The binder covers a mostly helical face of a DUF2383 domain-containing protein from Pseudomonas, along with an adjoining loop. It is a 94-residue minibinder that meets this surface with its second and third helices.

Target sequence: MSGKADAFVDLIEVSRNGRTFYESAINAVSSPQLKALFSEMAQMKAGLVILLSSQTSLHGRQPANDSLFVSSFKVLYEQTRAALAEAGDTTYIQVLEESEDQLLHLLEQAIHDMPELEAKPLVQEQLQKAKLCHDHLLELKLRLNVA

Starting binder: MSEELEEVLEEYIEELREEFEEEIEGVEGVSEEEKEELFEDLLSSVKKLAERTESPEELRDAYKEVSKGIKIAISMFKLLGKVRKLKEEEEEEQ

The predicted pose of the binder on its target:
Amino acid sequence: MSGKADAFVDLIEVSRNGRTFYESAINAVSSPQLKALFSEMAQMKAGLVILLSSQTSLHGRQPANDSLFVSSFKVLYEQTRAALAEAGDTTYIQVLEESEDQLLHLLEQAIHDMPELEAKPLVQEQLQKAKLCHDHLLELKLRLNVA
Amino acid sequence: MSEELEEVLEEYIEELREEFEEEIEGVEGVSEEEKEELFEDLLSSVKKLAERTESPEELRDAYKEVSKGIKIAISMFKLLGKVRKLKEEEEEEQ
Repeated sequence: MSGKADAFVDLIEVSRNGRTFYESAINAVSSPQLKALFSEMAQMKAGLVILLSSQTSLHGRQPANDSLFVSSFKVLYEQTRAALAEAGDTTYIQVLEESEDQLLHLLEQAIHDMPELEAKPLVQEQLQKAKLCHDHLLELKLRLNVA
Repeated sequence: MSEELEEVLEEYIEELREEFEEEIEGVEGVSEEEKEELFEDLLSSVKKLAERTESPEELRDAYKEVSKGIKIAISMFKLLGKVRKLKEEEEEEQ
């Protein structure tokens, strides 16, 4: 009973919450470019959920730490969304760039810790999508600092 | 719970306390009560993990994944503090 199949359980839950967050954030921002990016982010999060869930299912393990942090993630997600209420586009960009940077690092570490991970090309492809989405947010953030 | 399992659990509780002190105690934008609530929630999760394991080896293996969830929660909490500080700055400039 190793924790290899459980490696992604928390990232799956965070990605599921992230998809919901981006779907609602489309209506909270004003820039058409941000609306399009947030739609792309929601799609990327949905892809992570599907891919990471398939890795958990392939190993067929009963998760020992299944859903230990679901309540904590939900509370923190809801408090952050509430704090962003009526925030301008710039605040959304800054917050989400930082969040995606941190989640990308955690995803990379989780993948690195599973060297026997099957379907590694698909995992690397999804990782590249996550990196491109983060790079787009970072580009927008840097443009704000020029003004 | 065996003495060996309890020793591993205490090791991880101390690791959690040290990480929390390093990462959370200085966070602005959130109250001391909110920091304490987060710590107690994370501590509860670590203790629940120990209740589900039968050997020190199982706890060490399971903790590898639980530690990643802890890092996610800490990152989200720090982000919450930053969001609140950014909103305070926006309101002061109005």

All structures and effects here are predicted by a model, and none has been checked by experiment. Each variant is built on the working design, the best so far, and compared with it. Replacements are always in the binder.

Does the K71->I, E90->D variant lose or gain affinity? It is predicted to lose a great deal. In the starting helix 3, K71 rests on target L106 and E90 hydrogen-bonds to target T91. The variant cannot be placed reliably on the target, so its new contacts are unknown and neither replacement can be singled out.

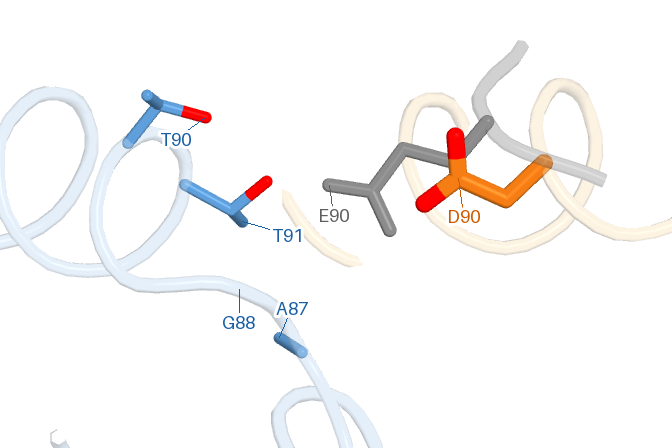
E90->D, laid onto the earlier design's pose near target A87 and T91, with the old side chain gray, the new one orange and target residues blue. In every panel, a dashed line is a polar contact in that particular model; some don't hold up in repeat predictions, and the text doesn't count them.

Would F77->W give a better binder? No, a far worse one is predicted. F77, in helix 3, lies against target L76, while the tryptophan variant finds no dependable pose. The larger ring may not fit there.

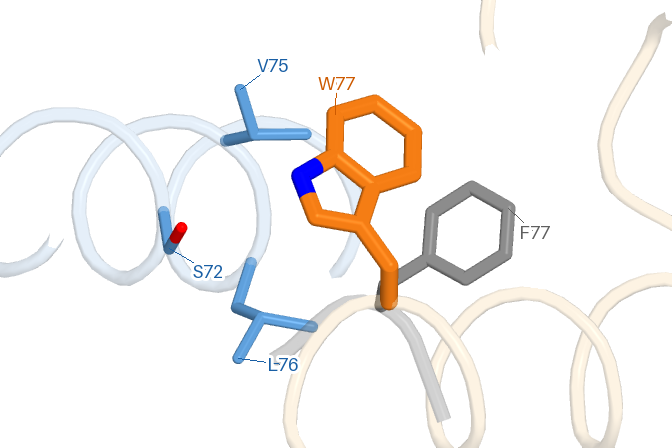
F77->W beside target S72, V75 and L76.

Would L49->E with V83->T compromise the binder's hold? Yes, severely in the model, which leaves the pose uncertain. L49 in helix 2 touches target L68, and V83 in helix 3 sits among target A83, L84 and V95. Both replacements bring polar groups to nonpolar contacts, a plausible cost, though their shares cannot be separated.

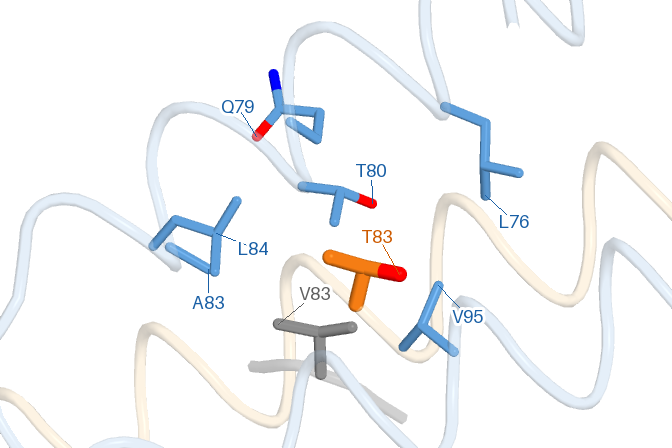
V83->T near target A83, L84 and V95.

Is binding lower or higher after D41->A and E65->L? Neither; it is predicted to be essentially the same. Position 41, in helix 2, only grazes target S72 either way. In helix 3, E65 touches target G3, D6 and A7 and hydrogen-bonds to the A7 backbone, whereas leucine lies against target K4, A7, F8, A110 and M114. Nonpolar packing may make up for the lost bond.

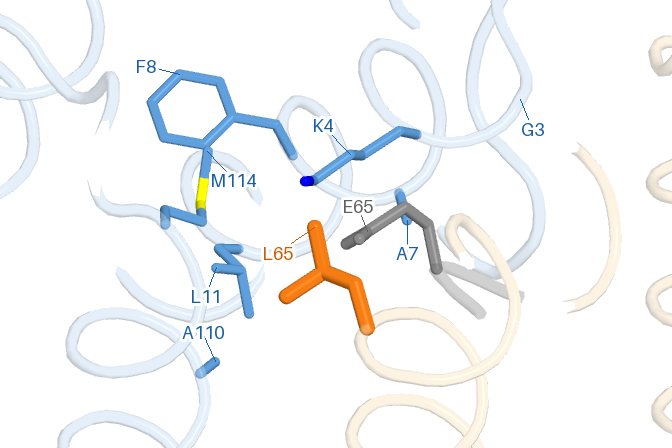
E65->L near target K4, A7, F8, A110 and M114.

Does the R52->T variant lose or gain affinity? It loses predicted affinity. From helix 2, arginine hydrogen-bonds to the backbone of target A64. Threonine only brushes target M1 and is probably too short to make that bond.

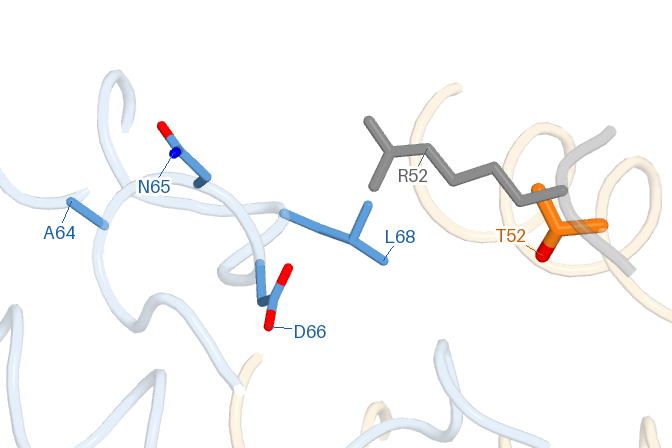
R52->T beside target A64, N65, D66 and L68.

Would G69->F give a better binder? Yes, a better one is predicted. This helix 3 glycine offers only a backbone hydrogen bond to target D10. Phenylalanine packs against target A7, D10, L11, F69 and F73, apparently filling a largely nonpolar space that glycine leaves empty. Binder R52 also gains a salt bridge to target D6. G69->F enters the working design.

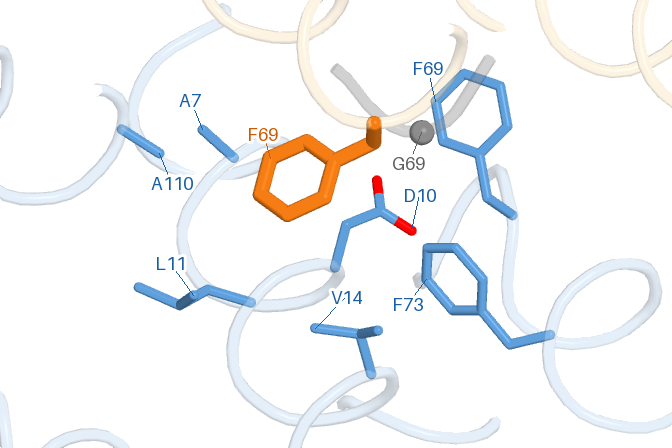
G69->F among target A7, D10, L11, F69 and F73.

Would D41->A alone compromise the hold? Unlikely; the modelled hold stays about the same. Both side chains scarcely reach target S72, so the charge here seems to matter little. D41 stays.

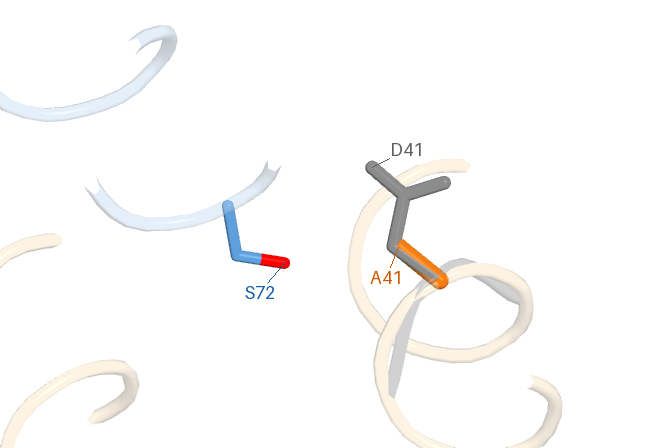
D41->A beside target S72.

Is binding lower or higher after L49->Y and L80->F? It is predicted to be much lower. Tyrosine keeps leucine's contact with target L68, adds target G3 and D6, and hydrogen-bonds to the G3 backbone. In helix 3, F80 keeps target Q79 and adds target A83. Meanwhile, binder R52 loses a hydrogen bond to the backbone of target D66, and binder S45 and K68 also lose contacts. Either ring might disturb the fit, despite touching more of the target.

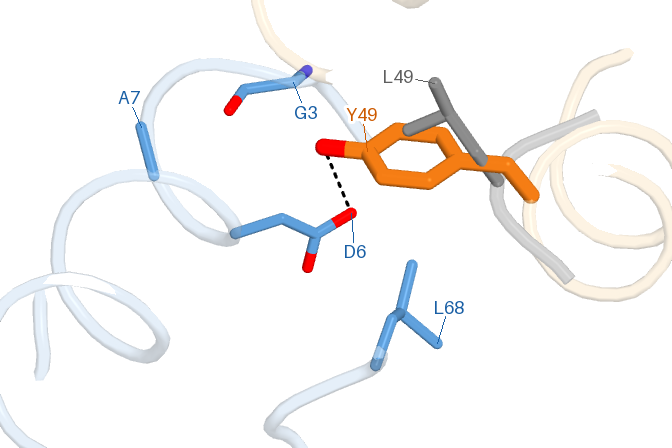
L49->Y near target G3, D6, A7 and L68.

Does the S45->V variant lose or gain affinity? The predicted loss is large. In helix 2, both residues touch target L68 and F69, but valine cannot keep serine's hydrogen bond to the L68 backbone. Binder L42 also loses contact with target F69. The branched side chain may crowd this loop.

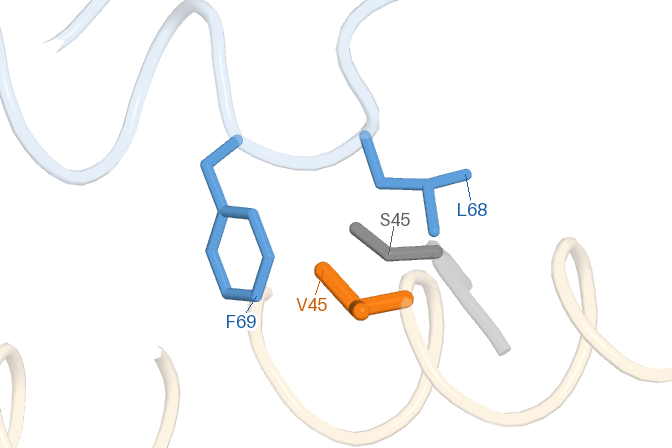
S45->V against target L68 and F69.

Would R52->K give a better binder? No, a worse one is expected. Lysine keeps the salt bridge to target D6 and, like arginine, sits near the positive target R61. It gives up the hydrogen bond to the D66 backbone and the packing on L68 of the target. Together with the threonine result, this suggests that arginine's reach and hydrogen bonding matter beyond its charge.

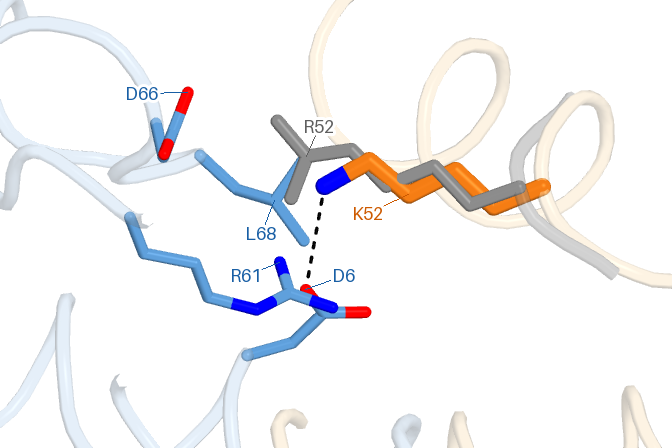
R52->K near target D6, R61, D66 and L68.

Would S75->V compromise the hold? Unlikely; the hold is predicted to tighten. This helix 3 serine hardly meets target Q102, while valine packs against target Q102 and L103. Binder F69, I72 and M76 gain contacts with target M114, L107 and L103, respectively. Fuller nonpolar packing probably explains the gain, which comes even as binder R52 loses its salt bridge. S75->V joins the working design.

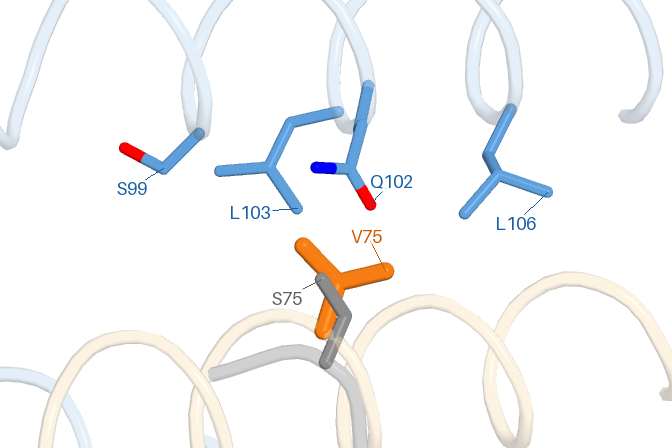
S75->V near target S99, Q102, L103 and L106.

Is binding lower or higher after K48->T and M76->A? Lower, by prediction. In helix 2, threonine sits closer against target L68 than lysine does. In helix 3, methionine reaches target F73, L76, Y77 and L103, but alanine keeps only L76. Emptying that pocket is the likelier cause, though neither replacement is tested alone.

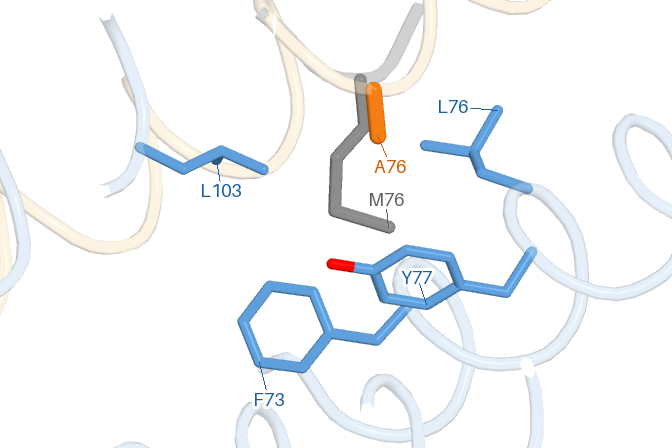
M76->A among target F73, L76, Y77 and L103.

Does the S45->G, M76->L variant lose or gain affinity? It gains predicted affinity. Glycine gives up serine's hydrogen bond and only skims target L68 and F69, while leucine keeps all of methionine's partners. Binder R52 regains its salt bridge to target D6, and binder A62 meets target G3. A closer approach to the loop or a less flexible pocket residue could help, but the credit cannot be divided. The hydrogen bond at 45 appears dispensable, which points to bulk as the earlier problem with valine. Both replacements enter the working design.

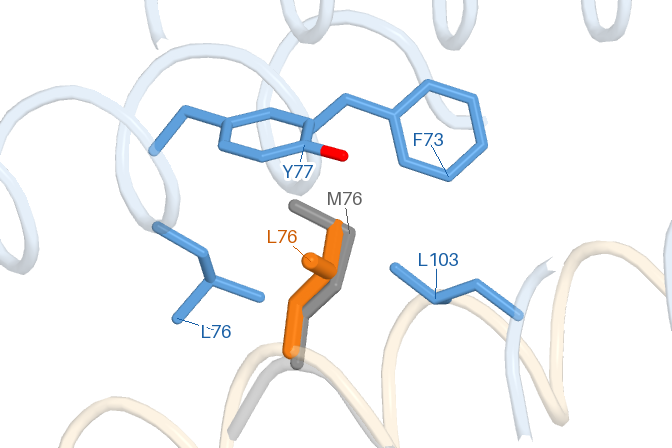
M76->L among target F73, L76, Y77 and L103.

Would A73->V give a better binder? No, an equivalent one is predicted. In helix 3, alanine lightly touches target S72, F73 and L76, and valine packs against target F69, S72 and F73. The contacts do not explain why this brings no gain. A73 stays.

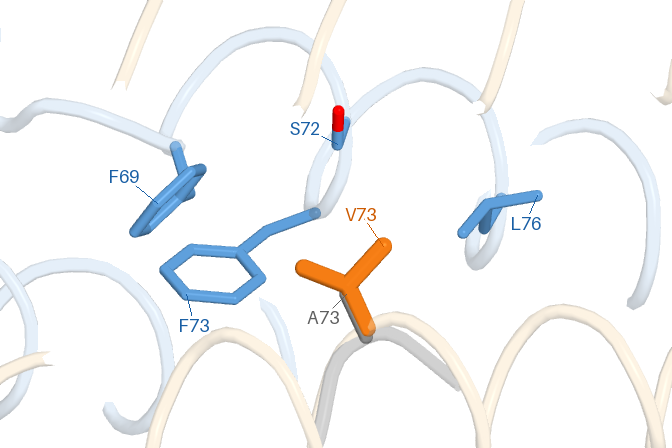
A73->V near target F69, S72, F73 and L76.

Would K68->P compromise the hold? Unlikely; the computed hold is about the same. Lysine lies against target Q109 and A110, and proline keeps only A110. Proline often disrupts helices, but here in helix 3 it appears tolerated. K68 stays.

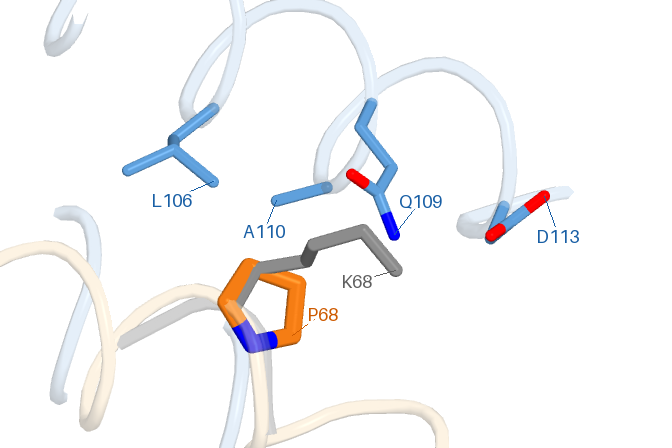
K68->P near target L106, Q109, A110 and D113.

Is binding lower or higher after F77->R? Lower, according to the model. Arginine still touches target L76 and adds a hydrogen bond to target Q79, but binder A62, I72 and K82 lose contacts. Since tryptophan also fares worse, the site seems to suit a nonpolar side chain of phenylalanine's size.

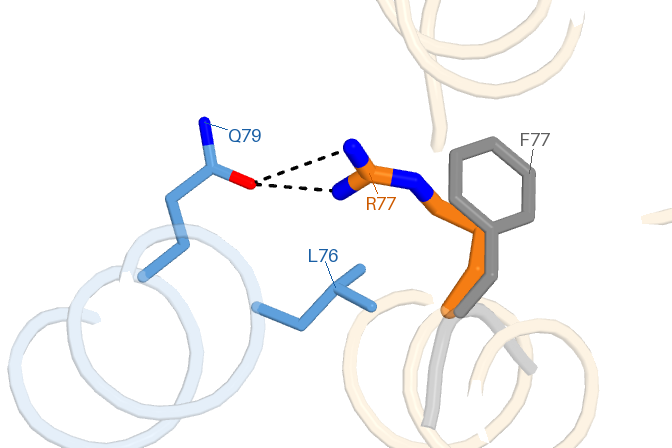
F77->R beside target L76 and Q79.

Does the K82->N variant lose or gain affinity? Neither gain nor loss is predicted. In helix 3, lysine packs against target V95 and forms a salt bridge with target E98, while asparagine merely brushes V95. The bridge apparently adds little, perhaps because water competes for its charges. K82 stays.

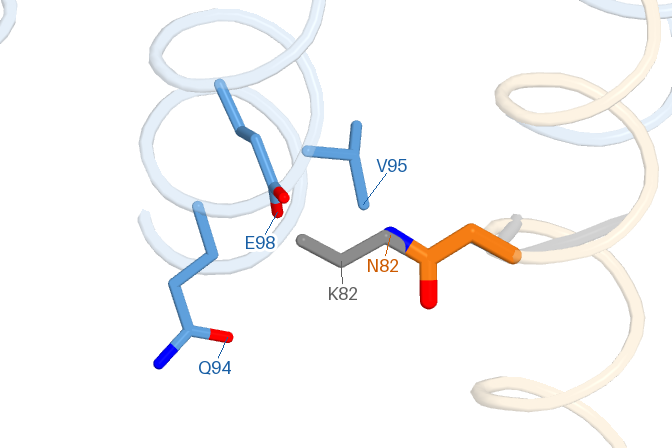
K82->N near target Q94, V95 and E98.

The best design carries S45->G, G69->F, S75->V and M76->L. It is predicted to bind far better than the starting binder, with a confidently modelled interface.

Final binder: MSEELEEVLEEYIEELREEFEEEIEGVEGVSEEEKEELFEDLLSGVKKLAERTESPEELRDAYKEVSKFIKIAIVLFKLLGKVRKLKEEEEEEQ

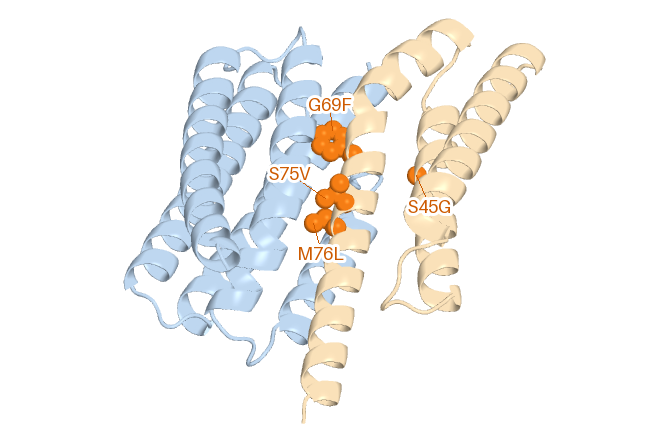
The final complex, with the target pale blue, the binder pale orange and side chains that differ from the start as orange spheres.

Against this target, the predictions favor a well-fitted nonpolar face on helix 3. That means phenylalanine at binder position 69, reaching target L11, F69 and F73, and valine at 75, against target Q102 and L103. Leucine at 76 fills the pocket by target F73, Y77 and L103, and phenylalanine at 77 covers target L76. In helix 2, they favor a very small residue at 45, beside target L68 and F69, and arginine at 52, near target D6. Binder L49, K71, L80, V83 and E90 are safest kept, although they are changed only in pairs, while positions 41, 65, 68, 73 and 82 accept the replacements tried.

The predictions weigh against valine at 45, threonine or lysine at 52, tryptophan or arginine at 77 and, less certainly, alanine at 76. An added contact or hydrogen bond is not enough to make a design better; the side chain's size and chemistry also have to suit its place on the target.